A leucine in a surface loop stands out at this site on the E3 SUMO-protein ligase NSE2 from Ancylostomatidae: it lies against a cluster of aromatic side chains from the starting binder, an antibody Fv.

Target sequence: MAVVGVVRSHKDPLGGGLIKDPVKSKHCGHVYDRATLQQYISDNRARHNACYQCPYSLCPSKKNMDMKDMVDCPEFLLS

Starting Fv: VH: EVQLVESGGGLVKPGGSLKLSCTASGFIFSDYDMSWVRQTPEKRLEWVAFINSDGSYTYYPDTVKGRFTISRDNAENTLYLQMSSLKSEDTAIYYCARNEGIAIDYWGLGTTLTVSS VL: DIQMTQSPSSLSASLGGRVTITCKASQDIQKLLAWYQHKPGKGPRLLIHYASRLEPGIPSRFSGSGSGRDYSFSISNLEPEDVATYYCLQTRHSGSFGAGTKLELK

This is the structural model for those sequences.
């Protein structure tokens, strides 16, 4: 059953649009777009950064992001 | 439309206490992390409290840790900031803020706290 | 904690002109930086997130760029409505704002 007049934002924290291919962190439960998260991780590794934690603001998780810790989350797109 | 309405500001003497409230509408409040951010008389912005969507995590900078407590009532769509042991440097406009992604995407109009003897 | 050094603290520019504001972080913030516009009596308005991503509804004359520790924000074709104070916010660690830049028109 849909709740009329209220919808959840599917905004990509790392991109300019909506999350199209959602993956969910096993550690903090936040949801990302696969492609932009892969780019975030790749960019940090290329710069040899020691810390590249969850990009959601003030997220308590202190683990570096890794695609192996993500699960597919297609249900995120349900209204 | 997203609305955040703060209330409860006022004049308090040093050492006093005050509780701010923020009523949220136009979105599913329980889906969002929330924050309080203040603007000092010098026009500096300072993030002073954070609470995640189900209330299981909070965060405070050292400047207010131990004196301020953020809480939420998801059934009433309301965010709170309990402030105690108030100091003159706590004088500010306090904004209710919605966290979205890497940033804050909506802010209220603010409520003013003045701490003065 | 991450300190944000925002410059200049104030600037004055002509209508139709261009201004640039910078924020330098005390450490690499991996583009986890947002830009805000703040006018008296209102809450801040999010303009840009992730250093360069323009928020929906924000005119394209606003732009941001940068990586690592060094970030820039520009407004082109200045309009009277752009008179405001502008802030950067880093959210890589603990969240902190730059000191602000007050923009005035000549």
């Amino acid at each position: 059953m849909a709740v009329v007049g209220v919808v959840r934002s599917h905004k990509d924290p790392l991109g300019g649009g909506l999350i199209k291919d959602p993956v969910k962190s096993k550690h903090c439960g936040h949801v990302y777009d696969r492609a932009t998260l892969q780019q975030y991780i790749s960019d940090n590794r290329a710069r040899h950064n020691a810390c590249y934690q969850c990009p959601y603001s003030l997220c308590p998780s202190k683990k570096n992001m890794d695609m192996k810790d993500m699960v597919d989350c297609p249900e995120f797109l349900l209204s | 439309e997203v609305q955040l309405v703060e209330s409860g500001g006022g004049l308090v003497k040093p050492g006093g206490s005050l509780k701010l409230s923020c009523t949220a509408s136009g979105f599913i409040f329980s889906d969002y992390d929330m924050s309080w951010v203040r603007q000092t008389p010098e026009k500096r912005l300072e993030w002073v409290a954070f609470i995640n969507s189900d209330g299981s995590y909070t965060y405070y900078p050292d400047t207010v840790k131990g004196r301020f407590t953020i809480s939420r009532d998801n059934a009433e769509n309301t965010l709170y900031l309990q402030m105690s042991s108030l100091k003159s440097e706590d004088t500010a406009i306090y904004y209710c803020a919605r966290n979205e992604g890497i940033a804050i995407d909506y802010w209220g109009l603010g409520t003013t706290l003045t701490v003065s003897s | 904690d991450i300190q944000m050094t925002q410059s200049p603290s104030s600037l004055s520019a002509s209508l139709g002109g261009r201004v640039t504001i910078t924020c330098k972080a005390s450490q690499d913030i991996q583009k986890l930086l947002a830009w805000y516009q703040h006018k008296p009596g209102k809450g801040p308005r999010l303009l840009i997130h992730y250093a360069s991503r323009l928020e929906p509804g924000i005119p394209s004359r606003f732009s941001g760029s940068g990586s690592g520790r060094d970030y820039s924000f520009s407004i082109s074709n200045l309009e009277p409505e752009d008179v405001a104070t502008y802030y950067c916010l880093q959210t890589r660690h603990s969240g902190s704002f730059g000191a602000g830049t007050k923009l005035e028109l000549k």

Binder residues are labelled HC (heavy chain) or LC (light chain) and numbered sequentially along each chain. The leucine is target L58, and its partners are HC W47, F50 and Y59. Each trial is compared with the parent sequence, the best design up to that point. All structures and binding effects described here are computed predictions, and none has been measured.

## Trial 1: HC I102M

HC I102, in CDR-H3, rests against target P55. Its mutation to methionine is strongly disfavored by the calculation. No reliable complex emerges, so the cause is uncertain, although a flexible chain may replace the branched one poorly in this background.

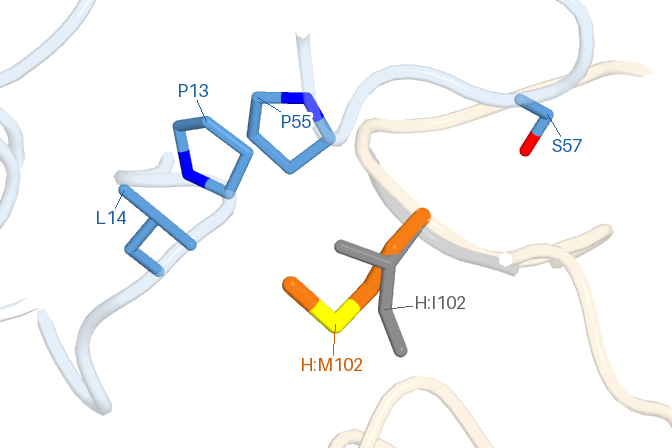
HC I102M near target P13, L14, P55 and S57, with the old side chain gray, the new one orange and target residues blue. Here and below, any dashes link polar atoms that lie close in one sampled model; the text counts only contacts that most of the models share.

## Trial 2: HC Y32F

HC Y32F removes the hydroxyl from a CDR-H1 tyrosine that grazes target S9. Predicted binding is essentially unchanged, and the parent sequence stays. The phenylalanine packs against target S9, HC I28 reaches target R8, and LC R53 loses target G16. The hydroxyl appears dispensable.

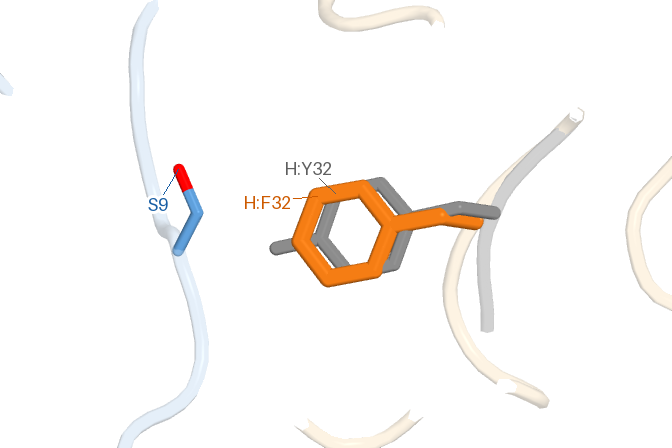
HC Y32F beside target S9.

## Trial 3: HC G101F, LC Q30F and LC T91D

HC G101 hydrogen-bonds through its backbone to target S57, which LC T91 also touches. LC Q30 contacts target N44 and the C51 backbone. Together, the mutations are predicted to be severely damaging, and the Fv cannot be placed with confidence. Crowding or an unpaired charge near target S57 is plausible, but the effects cannot be separated.

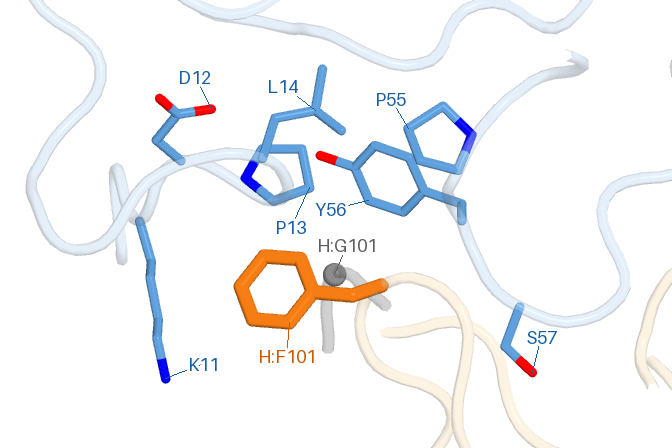
HC G101F with target K11 to L14 and P55 to S57.

## Trial 4: HC Y59H, LC D28A and LC Y50F

HC Y59 lies against target L58, and LC Y50 against target L14. LC D28 forms a salt bridge with target R47 and a hydrogen bond with target N49. The combination is far inferior by the score and yields no dependable structure. Altering packing and charge pairing at once may remove too much support.

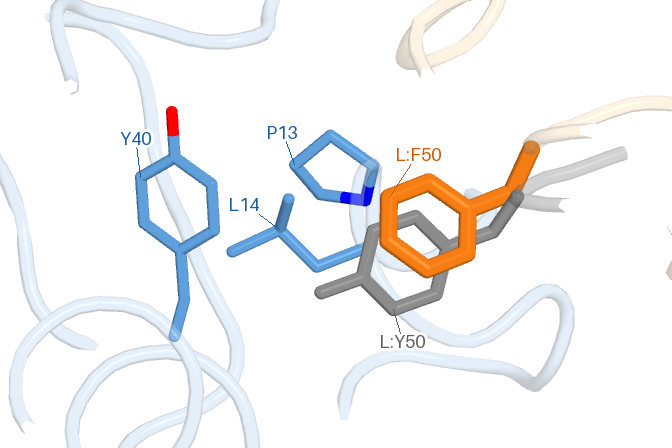
LC Y50F near target P13, L14 and Y40.

## Trial 5: HC Y32W

HC Y32W enlarges the ring that lightly touches target S9. This mutation is predicted to weaken binding greatly, leaving the binding geometry unresolved. Since phenylalanine is tolerated, the larger indole probably exceeds the available space.

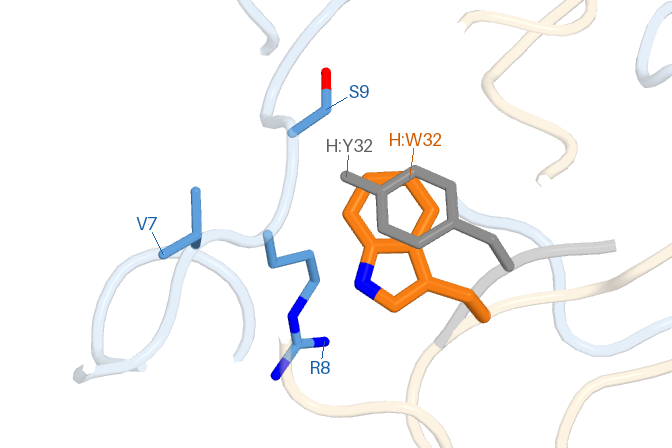
HC Y32W alongside target V7, R8 and S9.

## Trial 6: LC Q30F

LC Q30, in CDR-L1, packs against target N44 and hydrogen-bonds to the target C51 backbone. With phenylalanine here, the modelled interaction gets weaker. The ring touches target D43, N44, R47 and N49 but cannot make the hydrogen bond. Elsewhere, hydrogen bonds to target S57 and Q53 appear, while packing against target V6 and K11 disappears. The bulky ring may shift the Fv at a net cost.

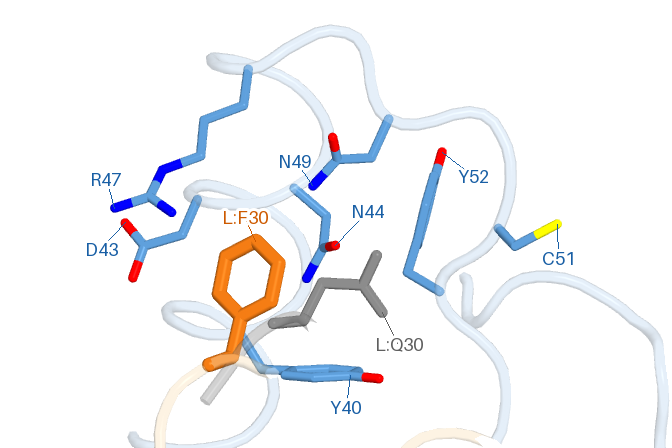
LC Q30F among target D43, N44, R47, N49 and C51.

## Trial 7: HC I102F

HC I102F puts an aromatic ring in place of the isoleucine against target P55. The calculation disfavors it heavily and gives no credible arrangement of the complex. A rigid ring may fit badly next to HC G101, whose backbone pairs with the target.

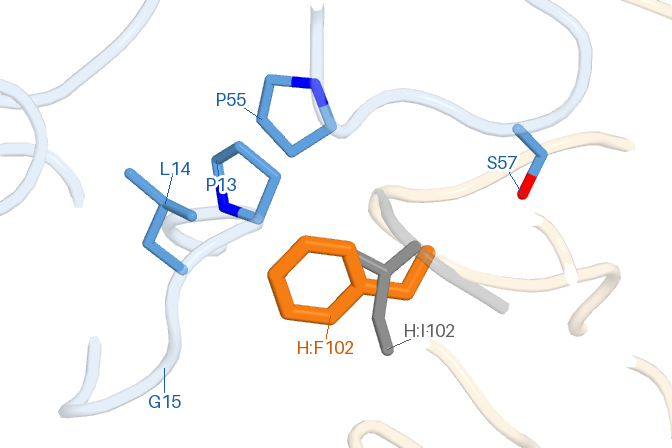
HC I102F with target P13, L14, G15, P55 and S57.

## Trial 8: LC Y50W

LC Y50, in CDR-L2, covers target L14. Tryptophan at this position is inferior by the score. It retains that contact, while HC D33 gains a hydrogen bond to target H30 and HC W47 meets target S57. These contacts do not explain the decline.

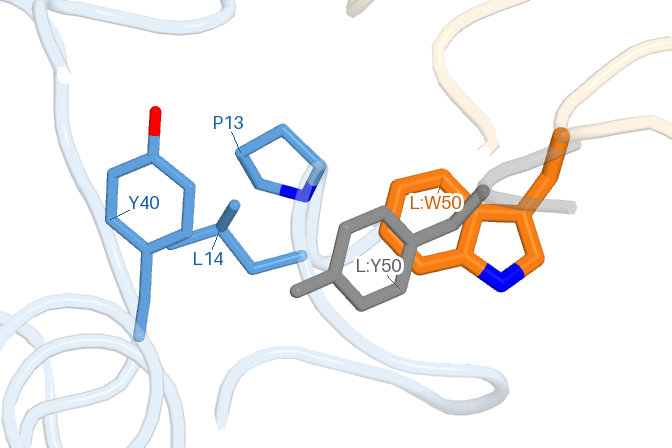
LC Y50W beside target P13, L14 and Y40.

## Trial 9: HC Y59I

HC Y59I replaces a CDR-H2 member of the aromatic cluster around target L58. The mutation is predicted to weaken binding. Isoleucine only brushes the leucine, which suggests that hydrophobic character is insufficient without the reach and broad face of the ring.

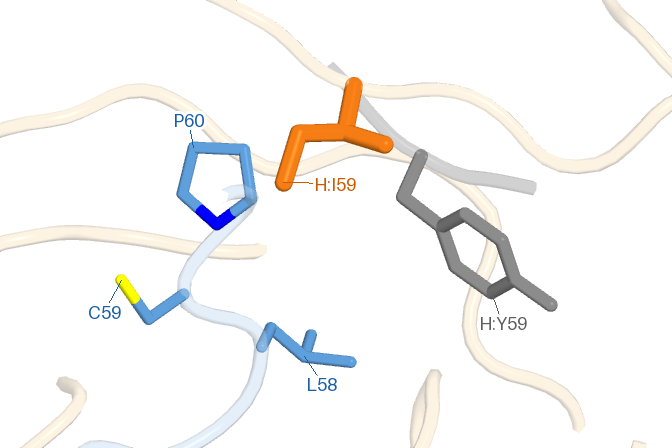
HC Y59I near target L58, C59 and P60.

## Trial 10: LC Y50F, R53T and E55S

In CDR-L2, LC Y50 contacts target L14, LC R53 lies over target G15 and G16, and LC E55 forms a salt bridge with target K11. Changing them together makes the modelled interaction much weaker, with no trustworthy structure. Losing the charge partner of the lysine is one possible cause, though it is not tested separately.

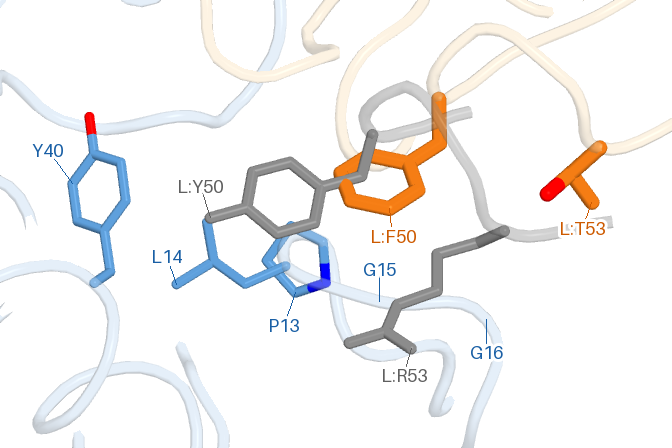
LC Y50F and R53T with target P13 to G16 and Y40.

## Trial 11: HC S35H

HC S35H alters a CDR-H1 serine that has no consistent contact with the target. It is predicted to be highly damaging, and no clear binding mode is found. Histidine may crowd the binder residues that face target S57 and L58, an indirect effect that the contacts cannot confirm.

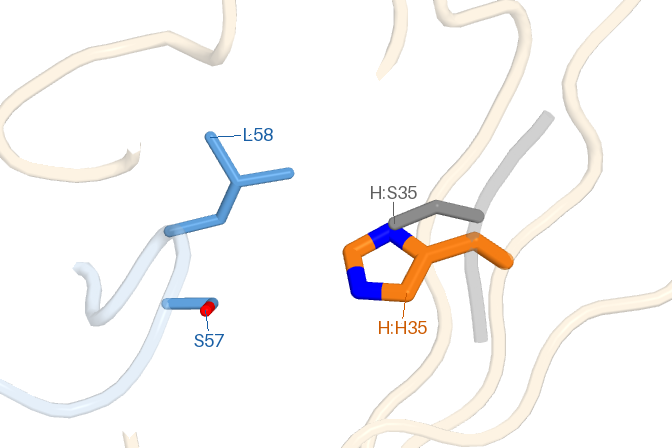
HC S35H shown with target S57 and L58.

## Trial 12: HC D31Y, Y32D and E100D

HC D31 and Y32 skim target R8 and S9, respectively, and HC E100 packs against target K11. The variant is far inferior by the score, and its placement is uncertain. Rearranging acidic groups along this basic stretch may be costly, as may losing the ring at HC 32.

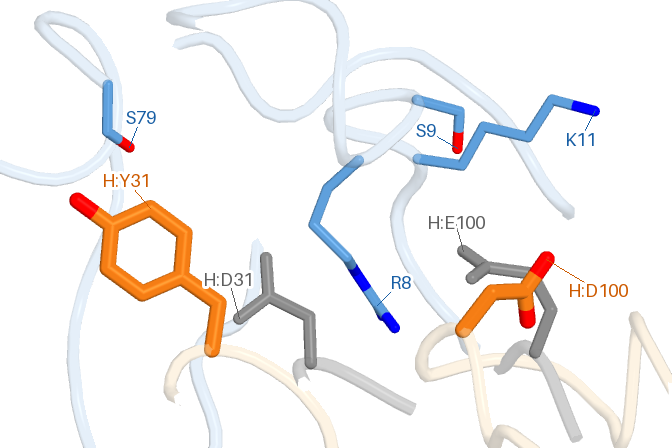
HC D31Y and E100D near target R8, S9 and K11.

## Trial 13: LC Q30L

LC Q30L removes the amide from the residue that touches target N44 and hydrogen-bonds to the target C51 backbone. The mutation is strongly favored by the calculation, and this variant becomes the parent sequence. Leucine packs against target N44, N49 and Y52, while LC H49 gains a hydrogen bond to the target D12 backbone. A medium-sized nonpolar side chain apparently fits well enough to repay the lost bond, whereas the larger phenylalanine does not.

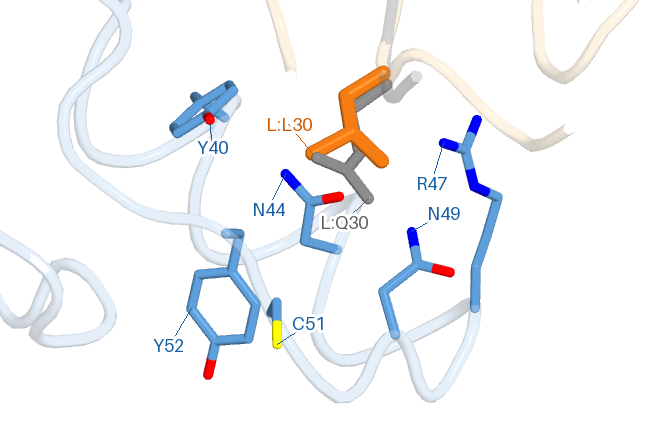
LC Q30L among target N44, N49, C51 and Y52.

## Trial 14: HC Y32F

In the new parent sequence, HC Y32 packs against target S9 and hydrogen-bonds to its backbone. HC Y32F is again predicted to be tolerated without benefit, and it is not kept. The ring still meets target S9, and a new hydrogen bond from HC E100 to that serine may offset the lost one.

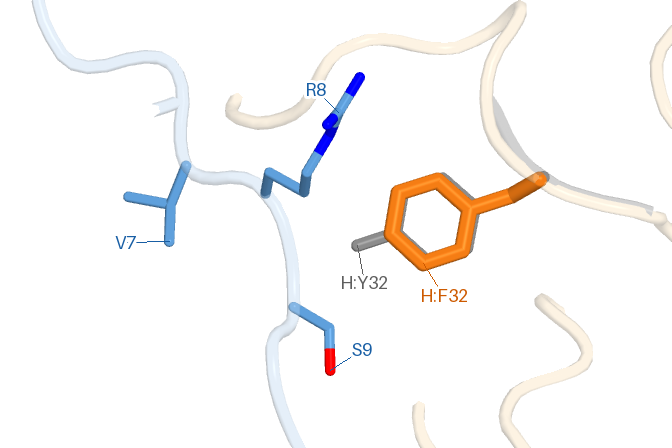
HC Y32F alongside target V7, R8 and S9.

## Trial 15: HC I102L

HC I102L moves the branch point of a side chain that now contacts target P13 and P55. The modelled interaction gets much weaker. Leucine keeps these contacts, and the backbones of HC L102 and A103 hydrogen-bond to target S57. However, the salt bridges from HC D105 to target K11 and from LC D28 to target R47 break, as does the bond from LC H49 to target D12. A small change of shape seems to disturb pairings across the interface.

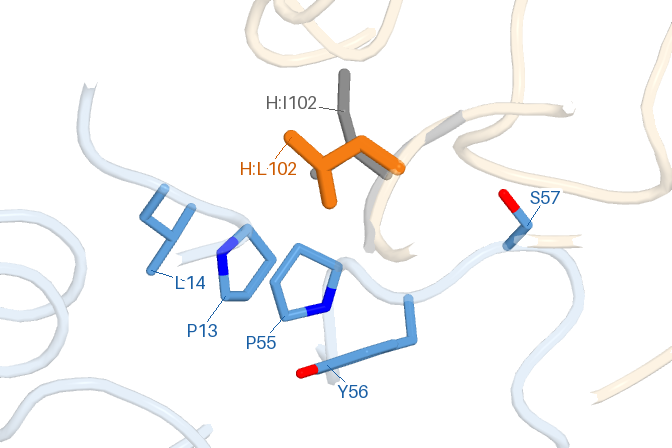
HC I102L with target P13, L14 and P55 to S57.

## Trial 16: LC L30F, Y50L and S94T

LC L30 sits against target N44, N49 and Y52, LC Y50 contacts target L14 and Y40, and LC S94 grazes target L58. These mutations are predicted to weaken binding sharply, and no reliable complex results. Phenylalanine at LC 30 is a suspect given trial 6, but the other changes may contribute.

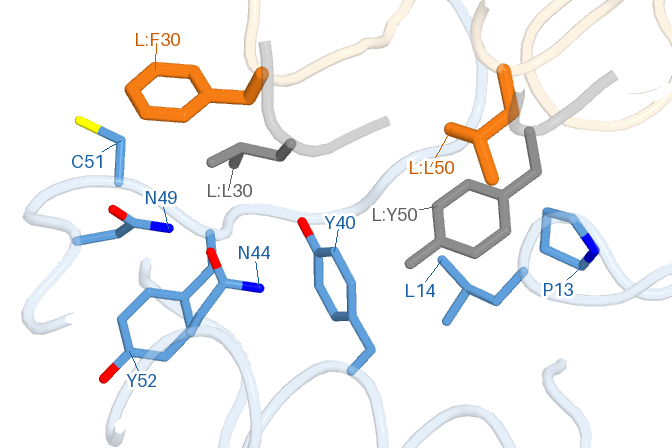
LC L30F and Y50L near target L14, Y40, N44, N49 and Y52.

## Trial 17: HC I102M, LC L30Q and LC H93G

HC I102 contacts target P13 and P55, and LC L30 contacts target N44, N49 and Y52. LC H93, in CDR-L3, has no stable target partner. The combination is predicted to be advantageous and becomes the parent sequence.

The methionine only brushes target P13 and P55 to S57, and the glycine just reaches target L58. The restored LC Q30 recovers its original contacts. LC D28 gains a hydrogen bond to target N49, while HC G101 loses a bond to target S57 but keeps their backbone pairing.

This design differs from the strongly disfavored variant of trial 1 only by LC H93G, so the glycine accounts for the predicted recovery when methionine is present. Its slight contact does not explain this, but it may let CDR-L3 adopt a more accommodating shape.

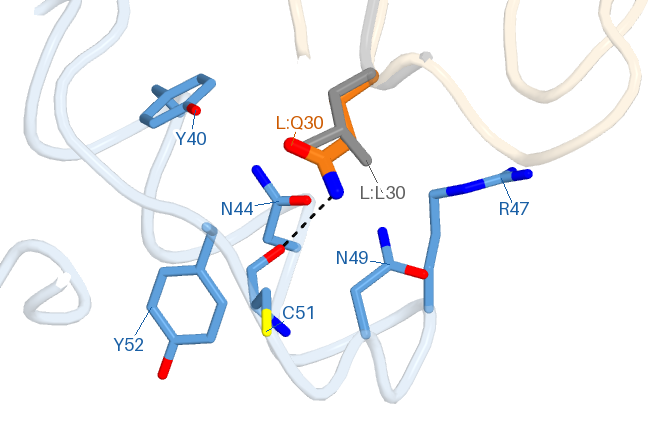
LC L30Q among target N44, N49, C51 and Y52.

## Trial 18: HC Y57F, LC R53V and LC T91L

HC Y57 rests on target P60, and LC T91 on target S57. LC R53 covers target G15 and G16 and hydrogen-bonds to the target L14 backbone. The variant is disfavored by the calculation and is not retained. The packing persists, LC L91 adds packing and a backbone hydrogen bond with target L58, and HC G101 regains its bond to target S57. Losses may outweigh these gains: valine cannot bond to target L14, HC D31 loses a salt bridge with target R8, and LC H49 leaves target P13.

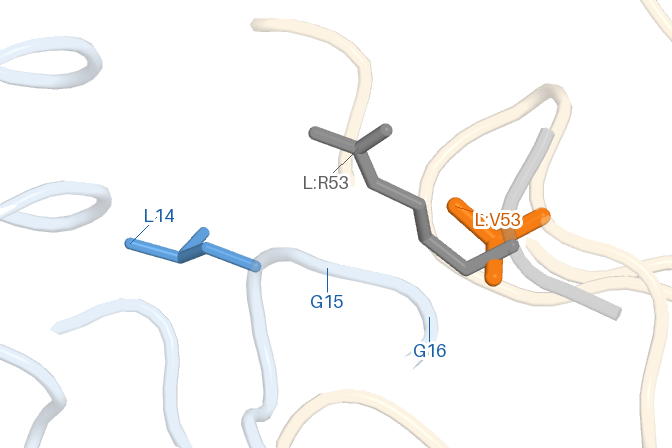
LC R53V beside target L14, G15 and G16.

## What the predictions favor

The best design comes from trial 17 and is far superior to the start by the score. Its net mutations are HC I102M and LC H93G.

Final Fv: VH: EVQLVESGGGLVKPGGSLKLSCTASGFIFSDYDMSWVRQTPEKRLEWVAFINSDGSYTYYPDTVKGRFTISRDNAENTLYLQMSSLKSEDTAIYYCARNEGMAIDYWGLGTTLTVSS VL: DIQMTQSPSSLSASLGGRVTITCKASQDIQKLLAWYQHKPGKGPRLLIHYASRLEPGIPSRFSGSGSGRDYSFSISNLEPEDVATYYCLQTRGSGSFGAGTKLELK

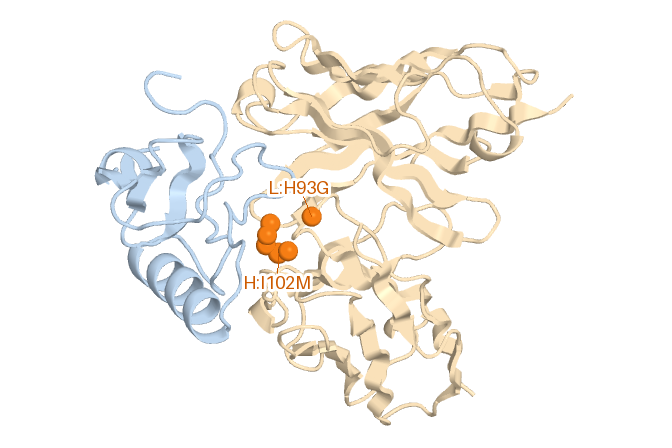
The whole final complex, with the target pale blue, the binder pale orange and the side chains that differ from the start as orange spheres.

The predictions favor a binder that covers the nonpolar residues of the target loops, mostly with aromatic rings. HC W47, F50 and Y59 surround target L58, HC Y57 meets target P60, LC L32 meets target P55, and LC Y50 spans target L14 and Y40. Target S57 is held by small or polar residues: HC N99, the backbone of HC G101, and LC T91.

The basic residues of the target are matched by acids, with HC D31 at target R8, HC D105 and LC E55 at target K11, and LC D28 at target R47. LC H49 and R53 supply hydrogen bonds to the target backbone between D12 and G15.

At LC 30, the calculation favors a medium-sized side chain: leucine is superior as a single mutation, and glutamine serves in the best design. HC 32 accepts tyrosine or phenylalanine. HC 102 suits isoleucine, or methionine when accompanied by LC G93.

The predictions argue against extra bulk, namely tryptophan at HC 32 or LC 50, histidine at HC 35, and phenylalanine at LC 30 or HC 102. They also disfavor leucine at HC 102, trading the HC Y59 ring for isoleucine, and variants that gain local contacts while giving up salt bridges.